# Designing a minibinder for the DVL-1 DIX domain

A phenylalanine sits in a loop of our target, the DIX domain of human dishevelled homolog DVL-1, with aspartates close by and a strand just beyond. Our starting point is a 92-residue minibinder that surrounds its ring. Every structure and every change in binding here is computed, and none has been checked by experiment.

Target: MAETKIIYHMDEEETPYLVKLPVAPERVTLADFKNVLSNRPVHAYKFFFKSMDQDFGVVKEEIFDDNAKLPCFNGRVVSWLVLAE

Starting binder: GPAKSVEIFLSGRRYRLRMISEKTVELRKIPEGTNEPKQAKIITREELLAVLRKKREEEDTIDVILKGEIERISFSELISAVENDDDAILSQ

Backbone model:
């Protein structure tokens, strides 16, 4: 079975959380991630992801399109949820 | 007040850099033939400066947008503007 691990950091909390999704890394979307966060007010957060920029190197990329594929490195998605406002 | 920004060209790719805080820069790629920036990317001000200083080792000048026009300035001028939030190069 295909699986994607997502490591995510909430705001300024020091310890990240881990969730596992039954979705292949090449297909995992923001909607898939939001679906496993049912105990969180996901609409209140901006979602940033570890990404690689061709000119600037490792960056945090904001993704807000539910259909967007999530950047994945070594089978892991790394995210930061930041309270909007 | 509004964050200061500048649009620059690196290897023919157009980027908008916006200084959203003392430590944080919002980076957006602007695809050729459009004025619609792509999704935001975040880097630190220090990471941006490190990239610019490395690029300066390869080239002396960089093209930027000032008041809607493409202008060529030195990398040293751009680096100083980013370090000091210089209004002559960074627009509000």
């Amino acid at each position: 079975m295909a699986e994607t691990k997502i490591i995510y950091h909430m705001d300024e909390e020091e310890t990240p959380y881990l969730v596992k999704l039954p979705v292949a890394p090449e297909r995992v979307t923001l909607a898939d991630f939001k679906n496993v966060l049912s105990n969180r007010p996901v609409h209140a957060y901006k979602f940033f992801f570890k990404s690689m920029d061709q000119d600037f190197g490792v960056v945090k990329e904001e993704i807000f399109d539910d259909n967007a594929k999530l950047p994945c490195f070594n089978g892991r998605v790394v995210s930061w949820l930041v309270l909007a406002e | 007040g509004p964050a200061k920004s500048v649009e620059i060209f690196l290897s023919g790719r157009r980027y908008r850099l916006r200084m959203i805080s003392e430590k944080t820069v919002e980076l957006r790629k602007i695809p050729e033939g459009t004025n619609e920036p792509k999704q935001a990317k975040i880097i630190t001000r220090e990471e941006l400066l490190a990239v610019l200083r490395k690029k300066r080792e390869e080239e002396d000048t960089i093209d930027v947008i000032l008041k809607g026009e493409i202008e060529r300035i030195s990398f040293s001028e751009l680096i100083s503007a980013v370090e000091n939030d210089d209004d002559a190069i960074l627009s509000q």

That phenylalanine is the target's F56. Nearby, the binder's fourth strand and the loop before it form backbone hydrogen bonds with target K60 and E62. Swaps are always in the binder, and each candidate is built from, and compared with, the best design so far.

## 1. I42E and V51K

I42, in strand 4, lies against target F48, while V51, in helix 1, meets target F56. Should we expect I42E with V51K to boost binding?

Result: No, expect a decline. E42 keeps the old contacts and K51 adds hydrogen bonds to the target backbone, but binder K41 loses its salt bridge to target D53. A charge beside the F56 ring may be unwelcome.

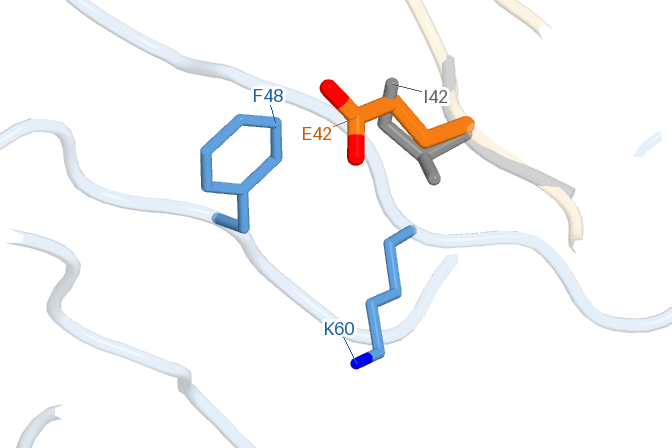
I42E beside target F48 and K60, with the old side chain gray, the new one orange and target residues blue. Throughout, dashed lines are the polar contacts of just the one model drawn; the description keeps to bonds found in a majority of the models.

## 2. E22D, Q39P and I42E

In the binder's loops, E22 has no lasting contact and Q39 grazes target E61 and I63. With I42 again replaced beside target F48, does the E22D, Q39P, I42E candidate gain or lose affinity?

Result: Neither; predicted affinity is about the same. E42 still meets target F48. The K41 salt bridge disappears here too, which points to V51K as the likelier cost in candidate 1.

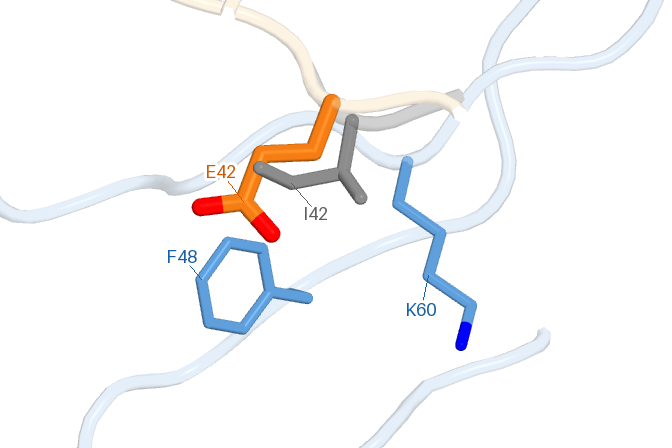
I42E with target F48 and K60.

## 3. L17K, Q39M and V51W

L17, in strand 2, joins V51 against target F56, while Q39 sits at the interface rim. How would you characterise the impact of L17K, Q39M and V51W on the bound state?

Result: It is predicted to be greatly destabilised. No reliable arrangement emerges, so we cannot read new contacts. Added charge and bulk plausibly disrupt the pocket for F56.

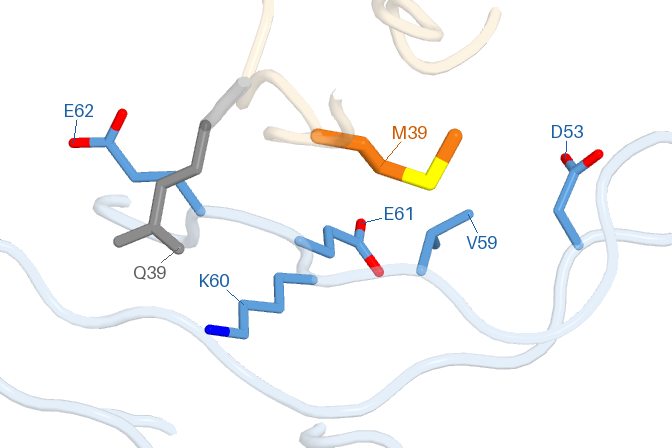
Q39M near target D53 and V59 to E62, with the old binder laid onto the new pose.

## 4. R13T, I43Y and L48E

R13, in strand 2, forms a salt bridge with target D55. I43 in strand 4 and L48 in helix 1 touch target F56. What consequence do R13T, I43Y and L48E have for binding?

Result: Predicted binding becomes far weaker, and the binder cannot be placed with confidence. Removing the bridging arginine or putting an acid in a greasy pocket could each contribute.

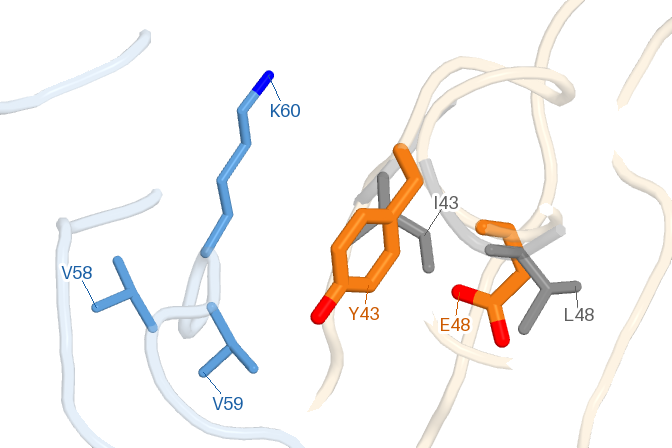
I43Y and L48E near target V58, V59 and K60, with the old binder laid onto the new pose.

## 5. R16Q, L27V and A40P

R16, in strand 2, has no regular target partner. L27, in strand 3, touches target F56, and loop residue A40 bonds backbone to backbone with target E62. Should we expect a boost from R16Q, L27V and A40P?

Result: No, expect little change. V27 still reaches F56, and P40 keeps the backbone bond while adding contact with target F64. Binder I43 slips off F56, so gains and losses may cancel.

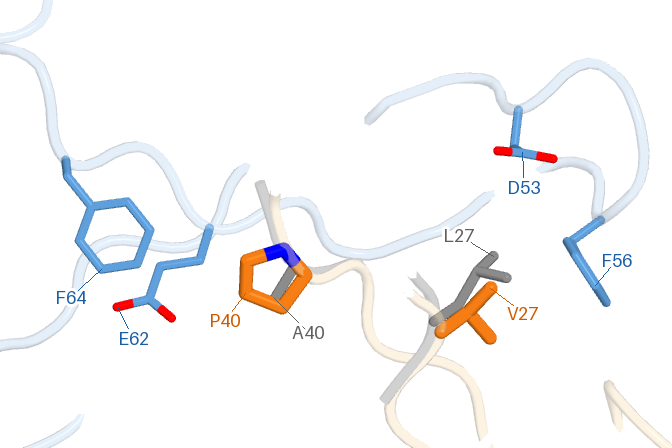
A40P and L27V with target D53, F56, E62 and F64.

## 6. I42L

I42 rests on target F48 while its backbone bonds to target K60. Does the I42L candidate gain or lose affinity?

Result: It gains greatly in predicted affinity and becomes the best design so far. Its partners are unchanged, so contacts alone do not explain this. Leucine branches farther from the backbone than isoleucine and may fit the ring better.

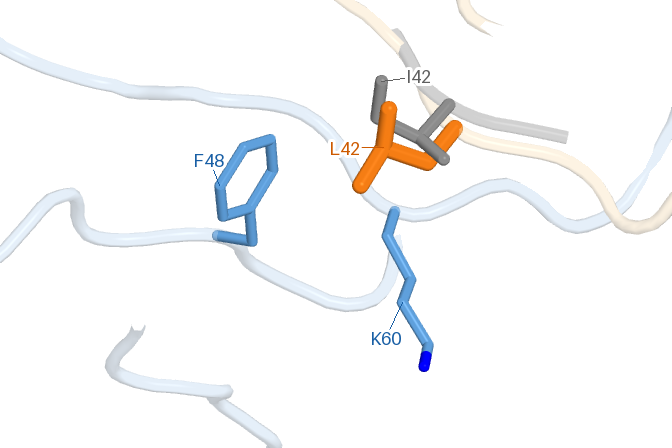
I42L with target F48 and K60.

## 7. K29T

With L42 carried forward, consider K29 in strand 3, which only brushes target Q54. How does K29T affect the bound state?

Result: The modelled bound state is destabilised. T29 loses that light touch, although binder S11 gains a hydrogen bond to target D55. Perhaps lysine's positive charge complements the acidic target loop from a distance.

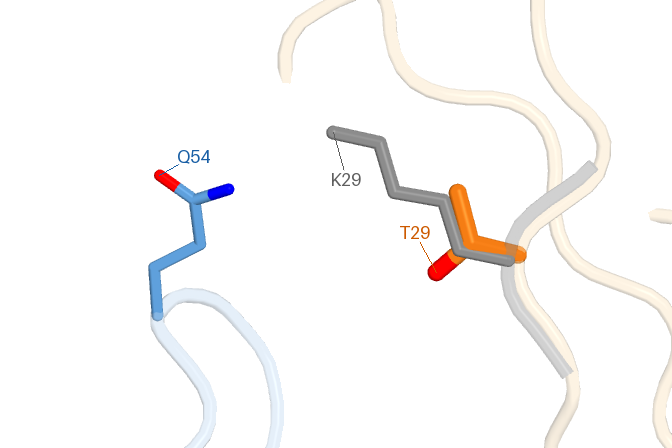
K29T with target Q54.

## 8. A40S and E47V

A40 holds target E62 through its backbone, and E47, in helix 1, skims target V58. What do A40S and E47V do to binding?

Result: Very little, by prediction. S40 keeps the backbone bond, which presumably needs no particular side chain. V47 grazes target F56, while binder L17 and L48 lose contact with it.

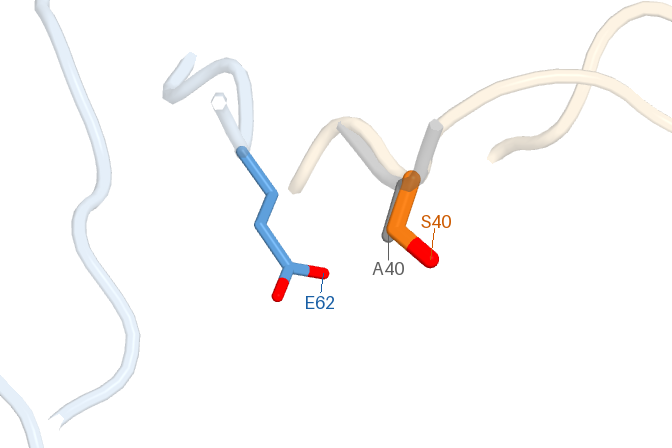
A40S with target E62.

## 9. L10H, Y15M and L42Y

L10 in strand 1 and Y15 in strand 2 lie against target D55 and F56, with Y15 hydrogen bonding to D55. L42 covers target F48. Should we expect L10H, Y15M and L42Y to boost binding?

Result: No, a decline is predicted. H10 bonds to D55 but leaves F56, M15 lacks tyrosine's hydrogen bond, and Y42 touches target E62 as well as F48. The new contacts apparently fail to repay the losses.

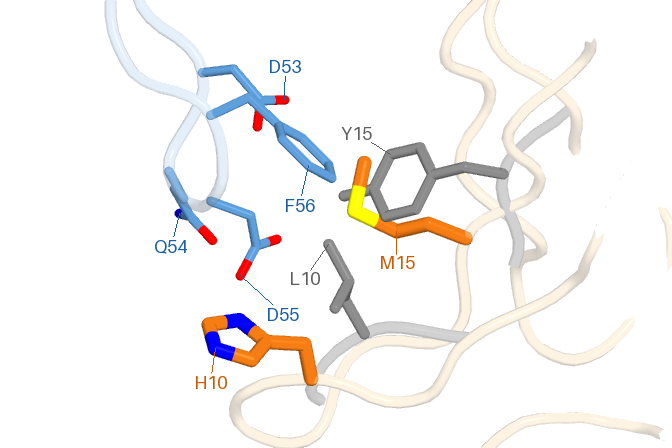
Y15M and L10H with target D53 to F56.

## 10. L10H, L42E and L48I

Binder L10 and L48 flank target F56, and L42 meets target F48. Does the L10H, L42E, L48I candidate gain or lose affinity?

Result: It loses a great deal of predicted affinity. I48 and E42 keep their partners, but H10 merely grazes target D55, and binder L17 and I43 also leave F56. Poorer hydrophobic cover for both rings is a likely cause.

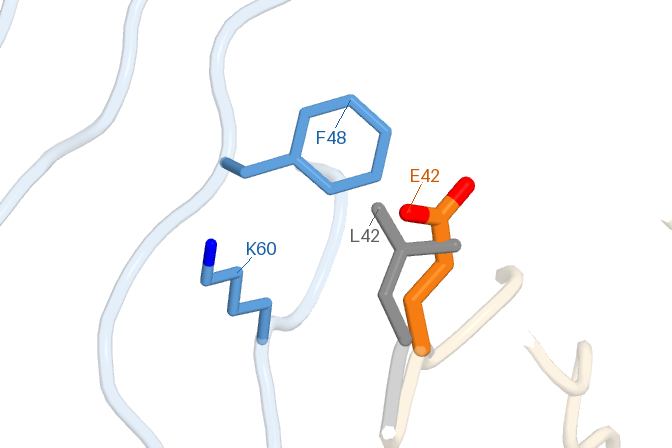
L42E with target F48 and K60.

## 11. R13V

R13 leans on target Q54 and pairs its charge with target D55. How would you characterise the impact of R13V alone?

Result: The computed bound state is destabilised. Valine scarcely reaches either residue. Binder S11 and K55 gain hydrogen bonds to target D55, but these seem a poor substitute for the salt bridge.

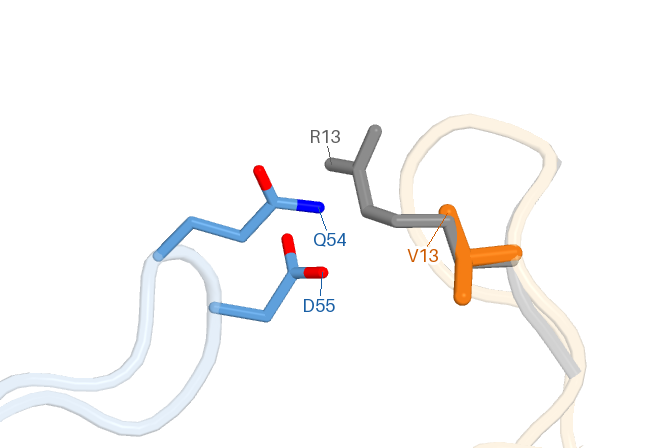
R13V with target Q54 and D55.

## 12. L10F and L48Y

L10 and L48 both line the pocket for target F56. What consequence do the aromatic swaps L10F and L48Y have?

Result: Essentially none for predicted binding. Y48 stays against F56, F10 retains only target D55, and binder L17 loses the ring. The pocket appears to tolerate some uncharged bulk.

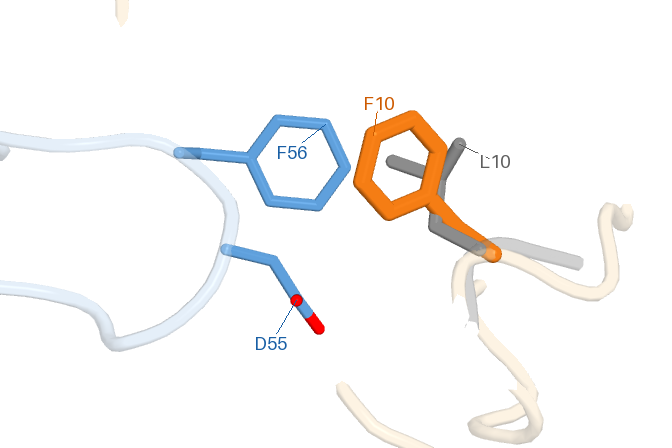
L10F with target D55 and F56.

## 13. Y15F

Y15 contacts target D55 and F56 and hydrogen bonds to the aspartate. Should we expect Y15F, which removes only the hydroxyl, to boost binding?

Result: No, expect a decline. F15 touches both residues but loses the hydrogen bond. Since this swap comes alone, it suggests that a donor matters here.

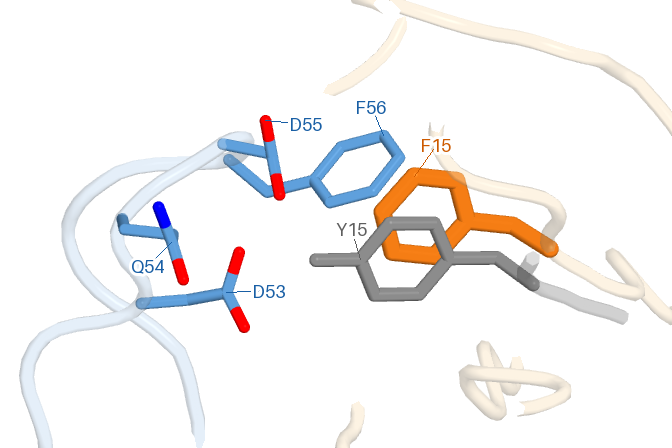
Y15F with target D53 to F56.

## 14. E22P, L42I and L66I

Neither loop residue E22 nor L66, in strand 5, consistently meets the target, whereas L42 sits on target F48. Does the E22P, L42I, L66I candidate gain or lose affinity?

Result: Predicted affinity falls steeply, with no change in contacts to explain it. Given candidate 6, the return to isoleucine is the main suspect, though the other swaps could affect the fold.

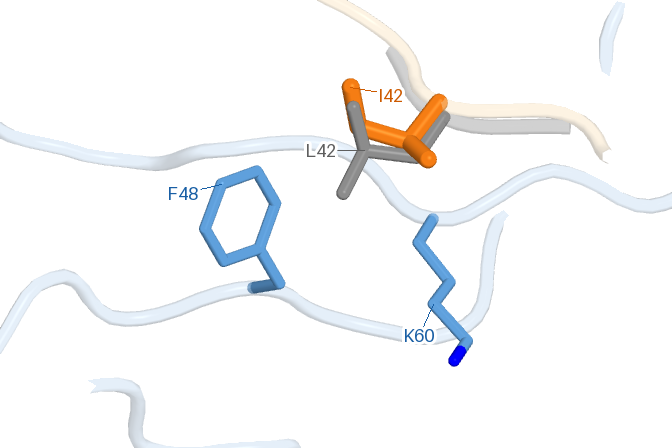
L42I with target F48 and K60.

## 15. L27V and K38G

L27 touches target F56, and loop residue K38 brushes target F64. What is the impact of L27V and K38G on the bound state?

Result: It is predicted to be stabilised, and both swaps join the best design so far. V27 still meets F56 and G38 has no stable partner, so contacts offer little explanation. Glycine might ease the loop into strand pairing, but its effect is not isolated.

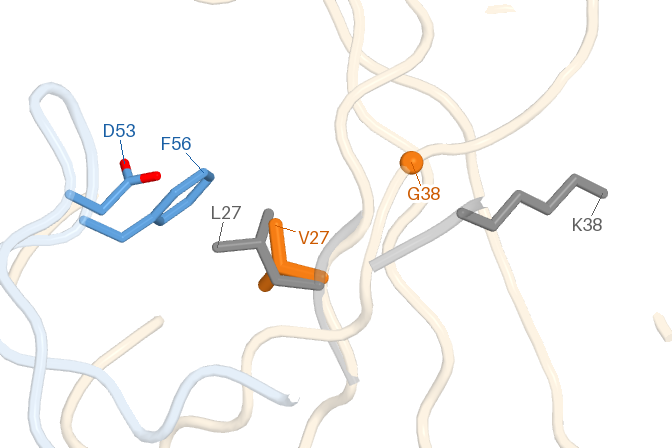
L27V and K38G with target D53 and F56.

## 16. Y15H, I20L and Q39V

Y15 bonds to target D55, loop residue I20 makes no persistent contact, and Q39 now hydrogen bonds to target E61. What consequence do Y15H, I20L and Q39V have?

Result: Predicted binding becomes slightly stronger, and all three swaps are carried forward. H15 preserves the D55 bond and the contact with target F56, while V39 rests against E61. Histidine seems to fill tyrosine's role, though no single swap can claim the gain.

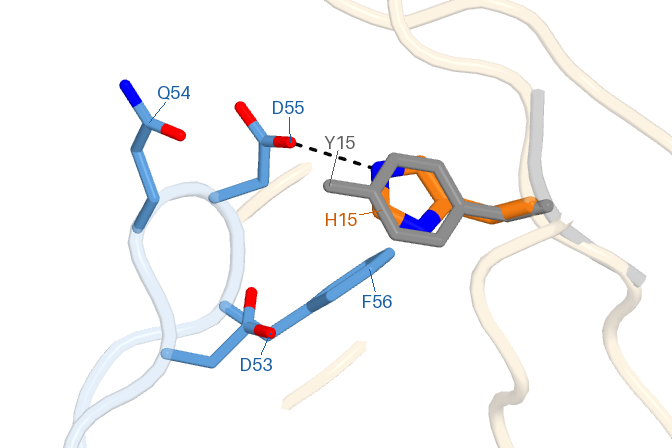
Y15H with target D53 to F56.

## 17. I43M

I43 now touches target F56 and V59. Should we expect I43M to boost binding?

Result: No, expect about the same. M43 keeps F56 but loses V59, and binder K55 gains a hydrogen bond to the backbone of target D55. A flexible hydrophobic side chain appears adequate here.

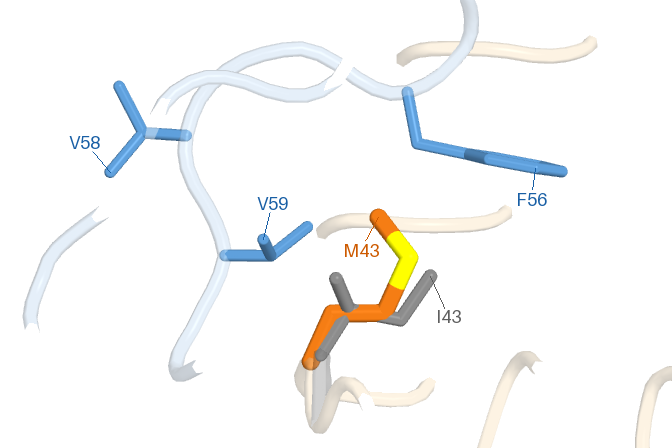
I43M with target F56, V58 and V59.

## 18. H15Y and V39P

H15 bonds to target D55, and V39 lies against target E61. Does the H15Y, V39P candidate gain or lose affinity?

Result: Neither; computed affinity is roughly unchanged. Y15 keeps the hydrogen bond, while P39 only skims target E61 and E62. This fits the idea that either donor-bearing ring serves at position 15.

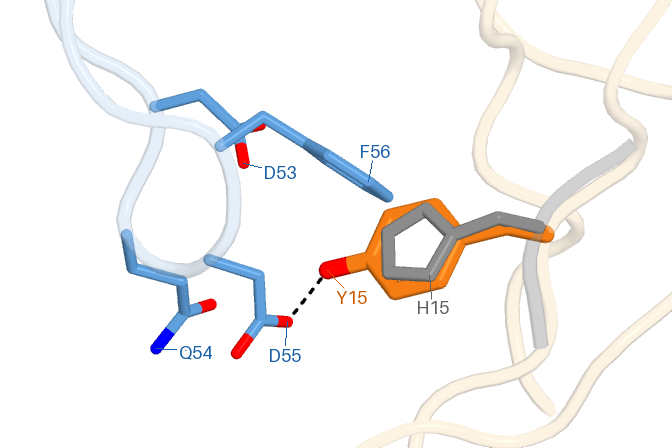
H15Y with target D53 to F56.

## What this target wants

The best design overall is candidate 16, carrying Y15H, I20L, L27V, K38G, Q39V and I42L. It is predicted to bind far better than the start, and its interface is modelled with confidence.

Final binder: GPAKSVEIFLSGRRHRLRMLSEKTVEVRKIPEGTNEPGVAKLITREELLAVLRKKREEEDTIDVILKGEIERISFSELISAVENDDDAILSQ

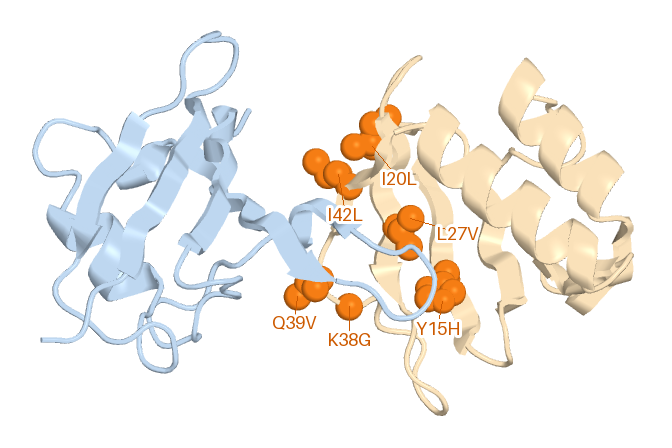
The final complex, with the target pale blue, the binder pale orange and side chains that differ from the start as orange spheres.

The predictions favor a hydrophobic pocket around target F56, built here from binder L10, L17, V27, I43, L48 and V51. Some changes of size are tolerated, but every candidate that put lysine or glutamate in this lining fared worse, always alongside other swaps.

Along the target strand, they favor backbone pairing from binder positions 40 and 42 to target E62 and K60. Leucine at 42, facing target F48, is the clearest single gain, and even its isomer isoleucine falls well short.

At the acidic loop, they favor binder R13 for its salt bridge to target D55, and histidine or tyrosine at 15 for a hydrogen bond to the same aspartate. Binder K41, never swapped, pairs with target D53. On these predictions, keep lysine at 29 and avoid purely hydrophobic side chains at 13 and 15.